The target is a bacterial polymerase nucleotidyl transferase domain-containing protein, possibly a single domain of it: MSKQKILEQLKKYKEQNSFKYGINALGIFGSVARGQEKPDSDIDIFVKTETPNPFLAVHIKEDLEKLFLTHVDIVRIRENMSTYLKNRIDQEGIYVR

The starting binder is a nanobody (VHH): QVQLVESGGGLVQAGGSLRLSCAASRYTSSDEIMAWFRRAPGKEREFVAAIWWGGGSTYYADSVKGRFTISRDHAKNTVSLQMNSLRPEDTAVYYCAIADPDMFGPGPEYYPYWGQGTRVTVSA

Modelled complex:
């Protein structure tokens, strides 16, 4: 699945689920965001939610794995996130609106 | 690094109550999650409850909802687990844990920091 298609479907997912899951921000990073994805590449997702509910992470991961038919890794955006992760998302992250 | 020290375990009859406590060796950040897990004999560790240190939101495994209450005390830098209506299947070693701040989820792989555990035995 192409980067453009992933972003389109992720935007639709956010529109449909932001209220239900309290999603304040959603986007991609990693190989897909860099345009270097392979057919079996994992999709790296960053998310900011209103609360750090650990069961929301599982629900969002499962929803997106069904949507994209591949493995999804989810990381949490927070104010005091690691410098490494913050820099990666700042440099290569693509938010959906 | 953080050291977590659990206390309050013991032997109790079914239907009884216990209160576990966990002290952290450093100030807990407002964006951290503190949790309780348990490991029954012959089983893997399973999530019991968690609390958002800053916001106070709580999360429970279905098996303990309505019976267990997690709480925090900012002044003492402790998290507690009130366990009511105890059953023999609640028998386990209970562990306090702090989640990886950049990841979240209910599995033990999301928790890099663990206490040594406190044993709870619920007799029939």
């Amino acid at each position: 699945m192409s980067k453009q298609k992933i972003l389109e479907q992720l935007k639709k997912y956010k529109e449909q689920n932001s209220f239900k899951y309290g999603i304040n921000a959603l986007g991609i990073f990693g190989s897909v965001a860099r345009g270097q994805e392979k057919p079996d590449s994992d999709i790296d997702i960053f998310v900011k939610t209103e609360t750090p509910n650990p069961f929301l992470a599982v629900h969002i991961k499962e929803d997106l794995e069904k949507l994209f038919l591949t493995h999804v890794d989810i990381v949490r955006i927070r104010e005091n996130m690691s410098t490494y992760l913050k820099n990666r998302i700042d440099q290569e992250g693509i938010y959906v609106r | 690094q953080v050291q977590l020290v659990e206390s309050g375990g013991g032997l109790v009859q079914a239907g009884g109550s216990l209160r576990l406590s966990c002290a952290a060796s450093r100030y807990t950040s407002s964006d951290e999650i503190m949790a309780w897990f348990r490991r029954a004999p012959g089983k893997e560790r399973e999530f019991v409850a968690a609390i958002w240190w800053g916001g106070g939101s709580t999360y429970y495994a279905d098996s303990v909802k309505g019976r267990f209450t997690i709480s925090r005390d900012h002044a003492k830098n402790t998290v507690s687990l009130q366990m009511n209506s105890l059953r023999p299947e609640d028998t386990a070693v209970y562990y306090c844990a702090i989640a990886d701040p950049d990841m979240f989820g209910p599995g033990p792989e999301y928790y890099p920091y663990w206490g040594q555990g406190t044993r709870v035995t619920v007799s029939a």

The site includes the target's helical residues P54, F55, A57, V58, H59, K61 and E62, the strand residues I74 to R76, and nearby loops carrying N53, H71 and R78. Numbering runs sequentially along each chain rather than by an antibody scheme.

Nothing here is measured in an assay: all structures and effects on binding are model predictions. Each variant mutates the best binder so far, called the template, and is compared with it.

## Variant 1

The starting nanobody has no reliable placement on the target. What does P106->V in CDR3 do?

Result: Computed binding goes up sharply, and this variant becomes the template. V106 rests against target V58. That hydrophobic contact, or the release of proline's backbone constraint, may help the loop settle.

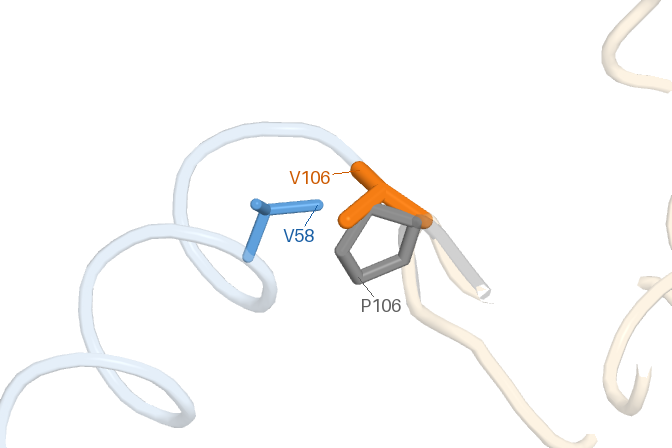
P106->V beside target V58, with the old binder overlaid on the new pose, the old side chain gray, the new one orange and the target blue. Here and below, any dashes link polar atoms that lie close in one sampled model; the text follows the consensus of the predictions, so the two can differ.

## Variant 2

Binder W52 lies against target P52, N53 and P54, while P101's backbone hydrogen-bonds to target R76 and R78. Binder D102 forms a salt bridge with target R78, contacts M81, S82 and L85, and hydrogen-bonds to the S82 backbone. What follows from W52->L, P101->E and D102->E?

Result: A large predicted loss. Both glutamates form salt bridges, but L52 keeps only target P54, E102 loses the backbone bond, and binder Y110 loses its bonds to target H71 and D73. Charge pairing alone seems insufficient.

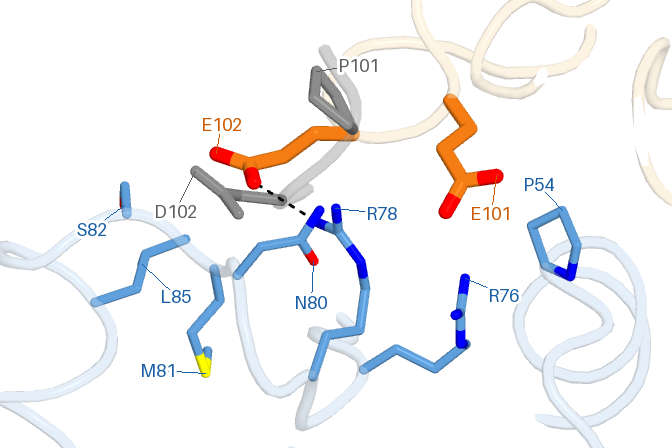
D102->E and P101->E, with target R76, R78, S82 and L85.

## Variant 3

In CDR2, Y59 sits against target F55, V58 and H59 and hydrogen-bonds to E62. How does Y59->L fare?

Result: The modelled interaction gets weaker. Leucine reaches only target F55, suggesting that tyrosine's ring or hydroxyl helps in this template.

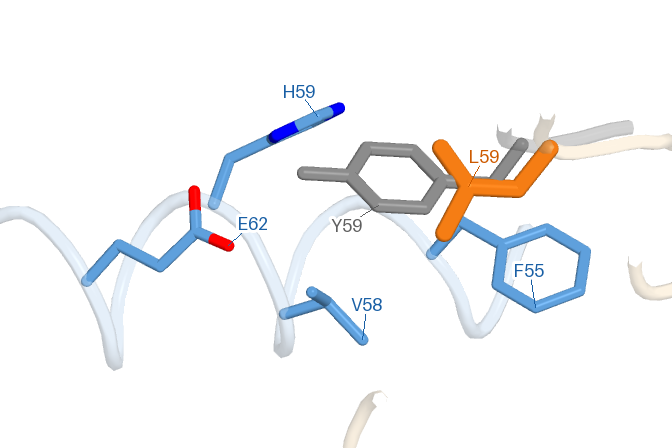
Y59->L, with target F55, V58, H59 and E62.

## Variant 4

Binder T58 only grazes target F55. Does T58->I matter?

Result: Computed binding goes down. Isoleucine makes the same marginal contact, so the contacts leave this unexplained.

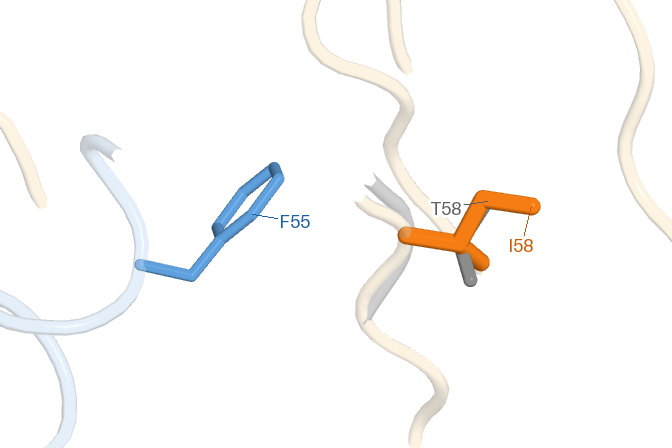
T58->I beside target F55.

## Variant 5

I33 in CDR1 contacts target P54 and F55, A50 in CDR2 also meets F55, and binder D102 pairs with target R78. What about I33->L, A50->T and D102->R?

Result: The variant comes out far behind in the prediction, with no dependable pose. Repulsion between R102 and target R78 is plausible, though the other mutations may contribute.

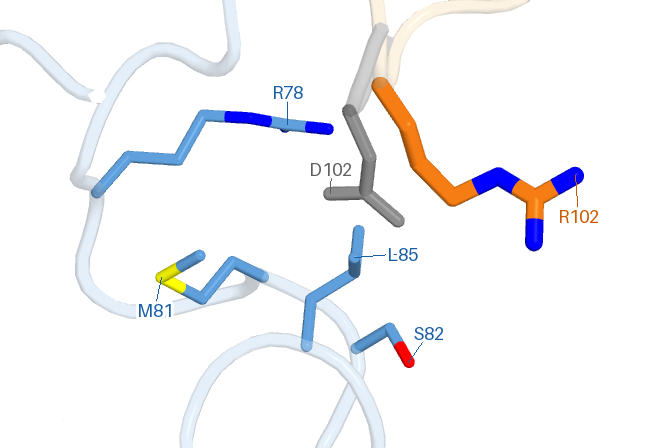
D102->R, with target R78, M81, S82 and L85.

## Variant 6

In CDR3, M103 contacts target D73 and V75, F104 contacts target F55 and V58, and E109 brushes target H71. What do M103->L, F104->T and E109->R bring?

Result: A large predicted gain, and all three enter the template. T104 nestles against target A57, V58 and I74 and hydrogen-bonds to the I74 backbone. L103 has no lasting contact, R109 sits near the likewise positive target K61, and binder Y110 loses its hydrogen bonds. Threonine's fit may outweigh these apparent costs, but its share is not isolated here.

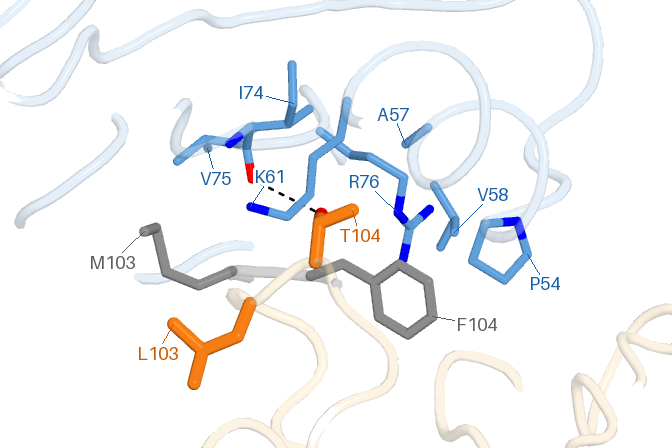
F104->T and M103->L, with target A57, V58, I74 and V75.

## Variant 7

Binder L103 lacks a steady partner, T104 bonds to target I74, and R109 lies near target K61. How do L103->F, T104->P and R109->E compare?

Result: Together they are predicted to weaken binding. F103 gains target V75 and L85, and the like-charge pairing disappears, but P104 contacts only target R76. Losing threonine's backbone bond may be the greater cost.

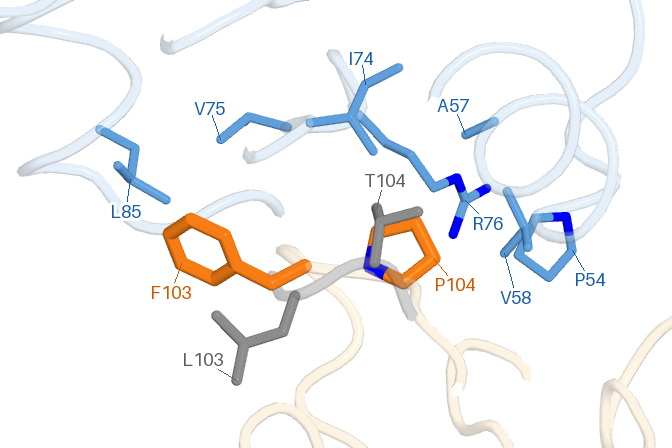
T104->P and L103->F, with target I74, V75, R76 and L85.

## Variant 8

Binder Y59 spans target F55, V58, H59 and E62. What does the larger ring of Y59->W do?

Result: Computed binding drops. The pose shifts, putting W59 against target P52 through F55, while binder I33 and A50 lose F55. The indole probably cannot fit where tyrosine sits.

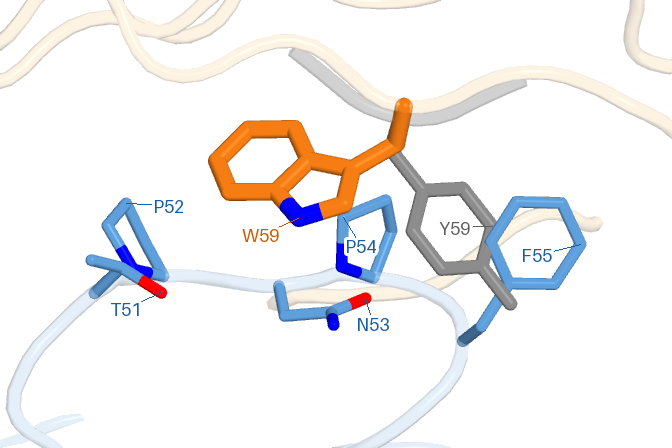
Y59->W near target T51 through F55, with the old binder overlaid on the new pose.

## Variant 9

Binder I33 meets target P54 and F55, T58 skims F55, and Y59 stretches from target F55 to E62. What happens with I33->L, T58->Q and Y59->L?

Result: Computed binding is about unchanged, and the template stays. L33 and Q58 preserve their positions' contacts, while L59 again keeps only target F55. New contacts from binder W52 to target T51 and binder P101 to target R78 may compensate.

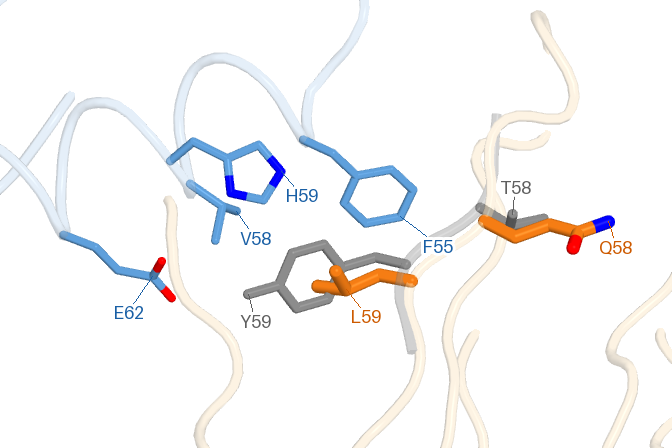
Y59->L and T58->Q, with target F55, V58, H59 and E62.

## Variant 10

W52 in CDR2 covers target P52, N53 and P54. How does W52->I fare?

Result: The modelled interaction gets much weaker, and no clear pose emerges. Isoleucine branches close to the backbone and may fit poorly where the flat ring lies.

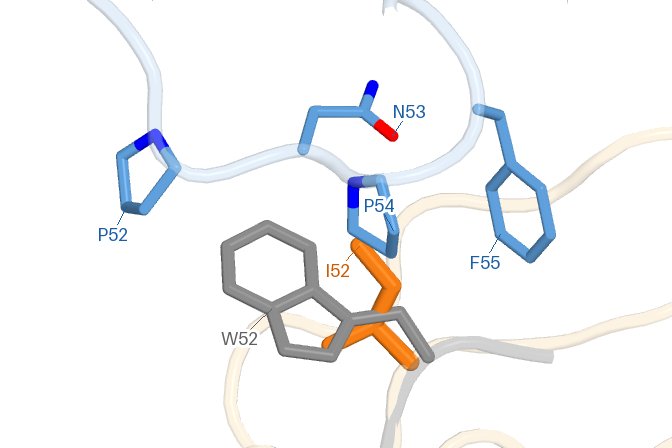
W52->I, with target P52, N53, P54 and F55.

## Variant 11

Binder I33 touches target P54 and F55, P101 grazes target R76 and R78, and T104 bonds to target I74. What comes of I33->F, P101->D and T104->L?

Result: Computed binding falls steeply, and the binder's placement becomes uncertain. Added bulk and the missing threonine hydroxyl are possible causes, but no single mutation can be blamed.

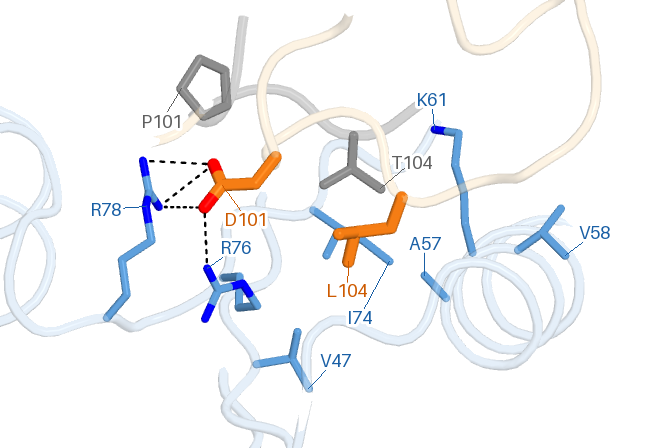
T104->L and P101->D, with target A57, V58, I74, R76 and R78.

## Variant 12

Binder I33 leans on target P54 and F55, T104 on target A57, V58 and I74, and R109 neighbours target K61. What about I33->V, T104->F and R109->E?

Result: A predicted loss. V33 keeps both contacts and E109 has no steady partner. F104 contacts target P54, F55 and V58 but leaves I74, suggesting that ring packing does not replace the backbone bond.

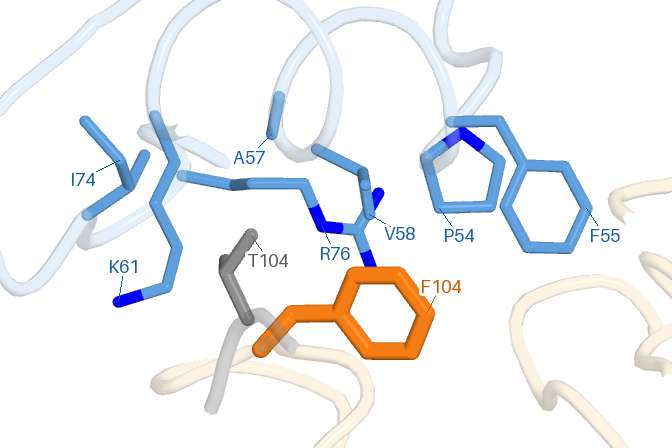
T104->F, with target P54, F55, V58 and I74.

## Variant 13

Binder Y59 bonds to target E62, G105 lightly touches target V58 and K61, and R109 is also near K61. What do Y59->F, G105->N and R109->E do?

Result: They are predicted to weaken binding greatly. F59 keeps the packing but loses the hydrogen bond, N105 meets target K61, and binder T104 loses packing against target V58 and I74. Replacing the flexible glycine may distort CDR3, though the effects cannot be separated.

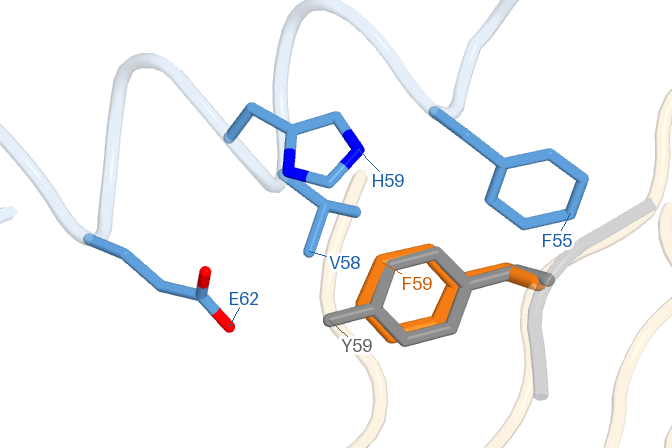
Y59->F, with target F55, V58, H59 and E62.

## Variant 14

Binder T58 brushes target F55, T104 bonds to target I74, and Y110 grazes target K61 and H71. How do T58->M, T104->Y and Y110->E compare?

Result: The variant comes out behind in the prediction. Y104 hydrogen-bonds to target R76 and R78, and salt bridges join binder E110 to target K61 and binder R109 to target D42. The lost I74 bond and E110's closeness to the negative target D73 may outweigh these additions.

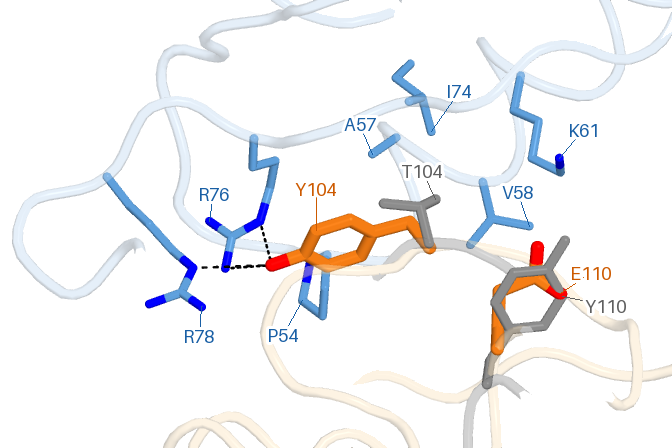
T104->Y and Y110->E, with target K61, I74, R76 and R78.

## Variant 15

Binder D102 pairs with target R78, bonds to the S82 backbone and touches L85. What does D102->Y change?

Result: Computed binding goes down. Tyrosine lies against target M81 and S82 but makes neither polar interaction, so a short acidic side chain appears better suited here.

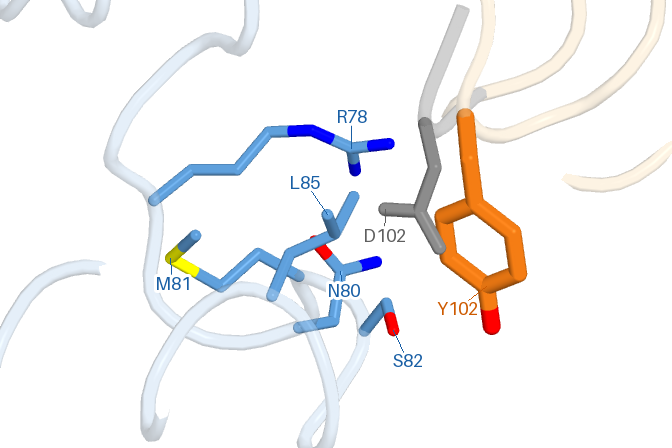
D102->Y, with target R78, M81, S82 and L85.

## Variant 16

Binder T104 contacts target A57, V58 and I74 and bonds to the I74 backbone. How does T104->I, another branched residue, fare?

Result: The modelled interaction weakens. I104 contacts target P54, F55 and V58, and the bond is gone. This single mutation supports a role for threonine itself, probably through its small size and hydroxyl.

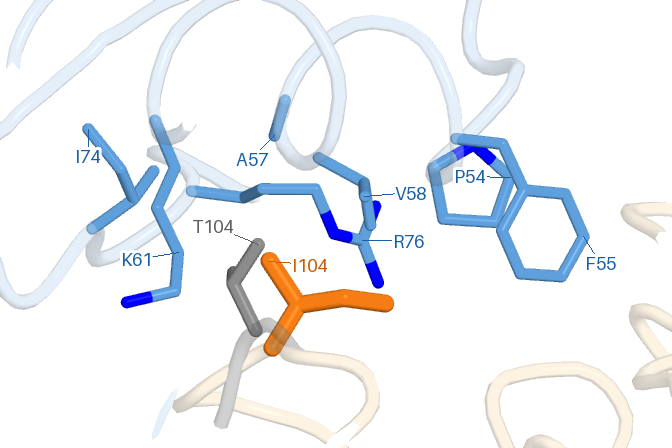
T104->I, with target P54, F55, A57, V58 and I74.

## Variant 17

Binder A50 sits against target F55. What does the longer side chain of A50->M bring?

Result: A predicted loss. Methionine still contacts F55, and binder Y110 gains a bond to target H71, so the contacts offer no clear explanation.

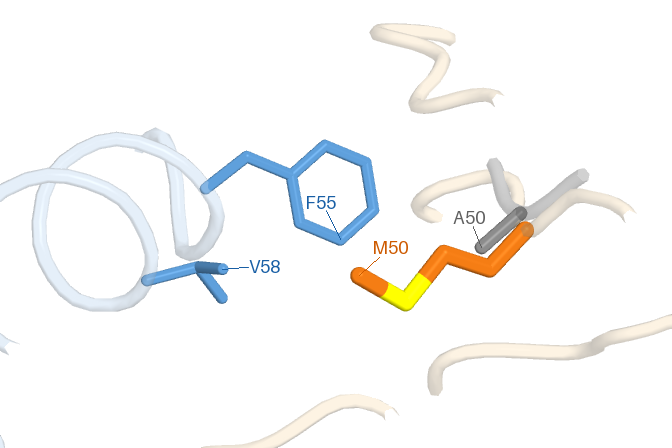
A50->M, with target F55 and V58.

## Variant 18

Binder W52 covers target P52 through P54, D102 bonds to target R78 and S82, and T104 to target I74. What follows from W52->A, D102->I and T104->V?

Result: Computed binding goes far down. A52 keeps only target P54, I102 makes glancing contacts, and V104 meets target A57, V58 and R76. Removing both sets of polar CDR3 interactions is a likely cause.

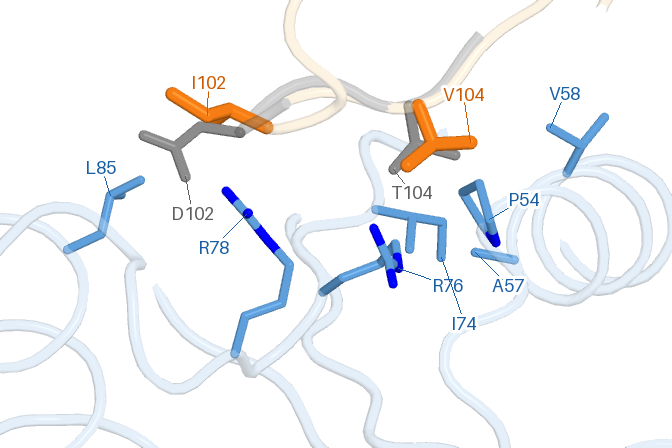
T104->V and D102->I, with target A57, V58, I74, R76 and R78.

## Variant 19

Binder W52 lays a broad ring across target P52, N53 and P54. What happens with W52->S?

Result: The variant comes out about level in the prediction, and the template stays. Serine retains only target P54, while binder D31 gains a hydrogen bond to target N80. The ring thus seems dispensable, and isoleucine's loss may reflect its shape more than missing contacts.

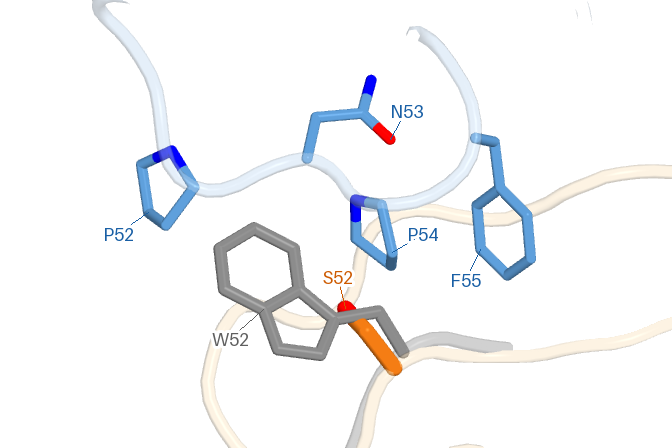
W52->S, with target P52, N53, P54 and F55.

## The final design

The best design is variant 6, carrying M103->L, F104->T, P106->V and E109->R: QVQLVESGGGLVQAGGSLRLSCAASRYTSSDEIMAWFRRAPGKEREFVAAIWWGGGSTYYADSVKGRFTISRDHAKNTVSLQMNSLRPEDTAVYYCAIADPDLTGVGPRYYPYWGQGTRVTVSA

It comes out far ahead of the start in the prediction, with a confidently modelled interface.

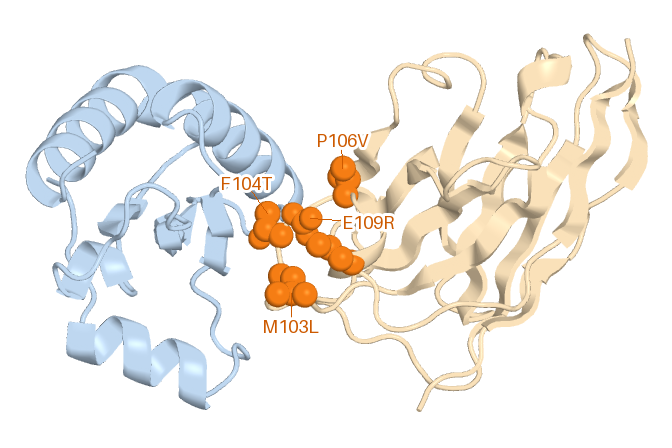
The final complex, with the target pale blue, the binder pale orange and side chains that differ from the start as orange spheres.

## What this target wants

The predictions favor two small polar residues in CDR3. Threonine at binder position 104 fits against target A57, V58 and I74 and bonds to the strand's backbone. Aspartate at 102 pairs with target R78, as binder D31 also does, and bonds to the target S82 backbone. Every variant replacing T104 or D102 loses computed binding. Valine is favored over proline at 106, while the separate contributions of binder L103 and R109 remain unknown.

Around target P54 and F55, the predictions favor hydrophobic packing from binder I33, a small A50 and Y59, whose hydroxyl can reach target E62. Binder S57 adds a hydrogen bond to target N53. Position 52 accepts tryptophan or serine, and leucine at 59 holds level only in one combination.

The models argue against isoleucine at binder positions 52 and 58, extra bulk at 50 or 59, and hydrophobic replacements at 102 or 104. They also caution against trading hydrogen bonds to the target's backbone for extra salt bridges, since the variants that do so come out behind in the prediction.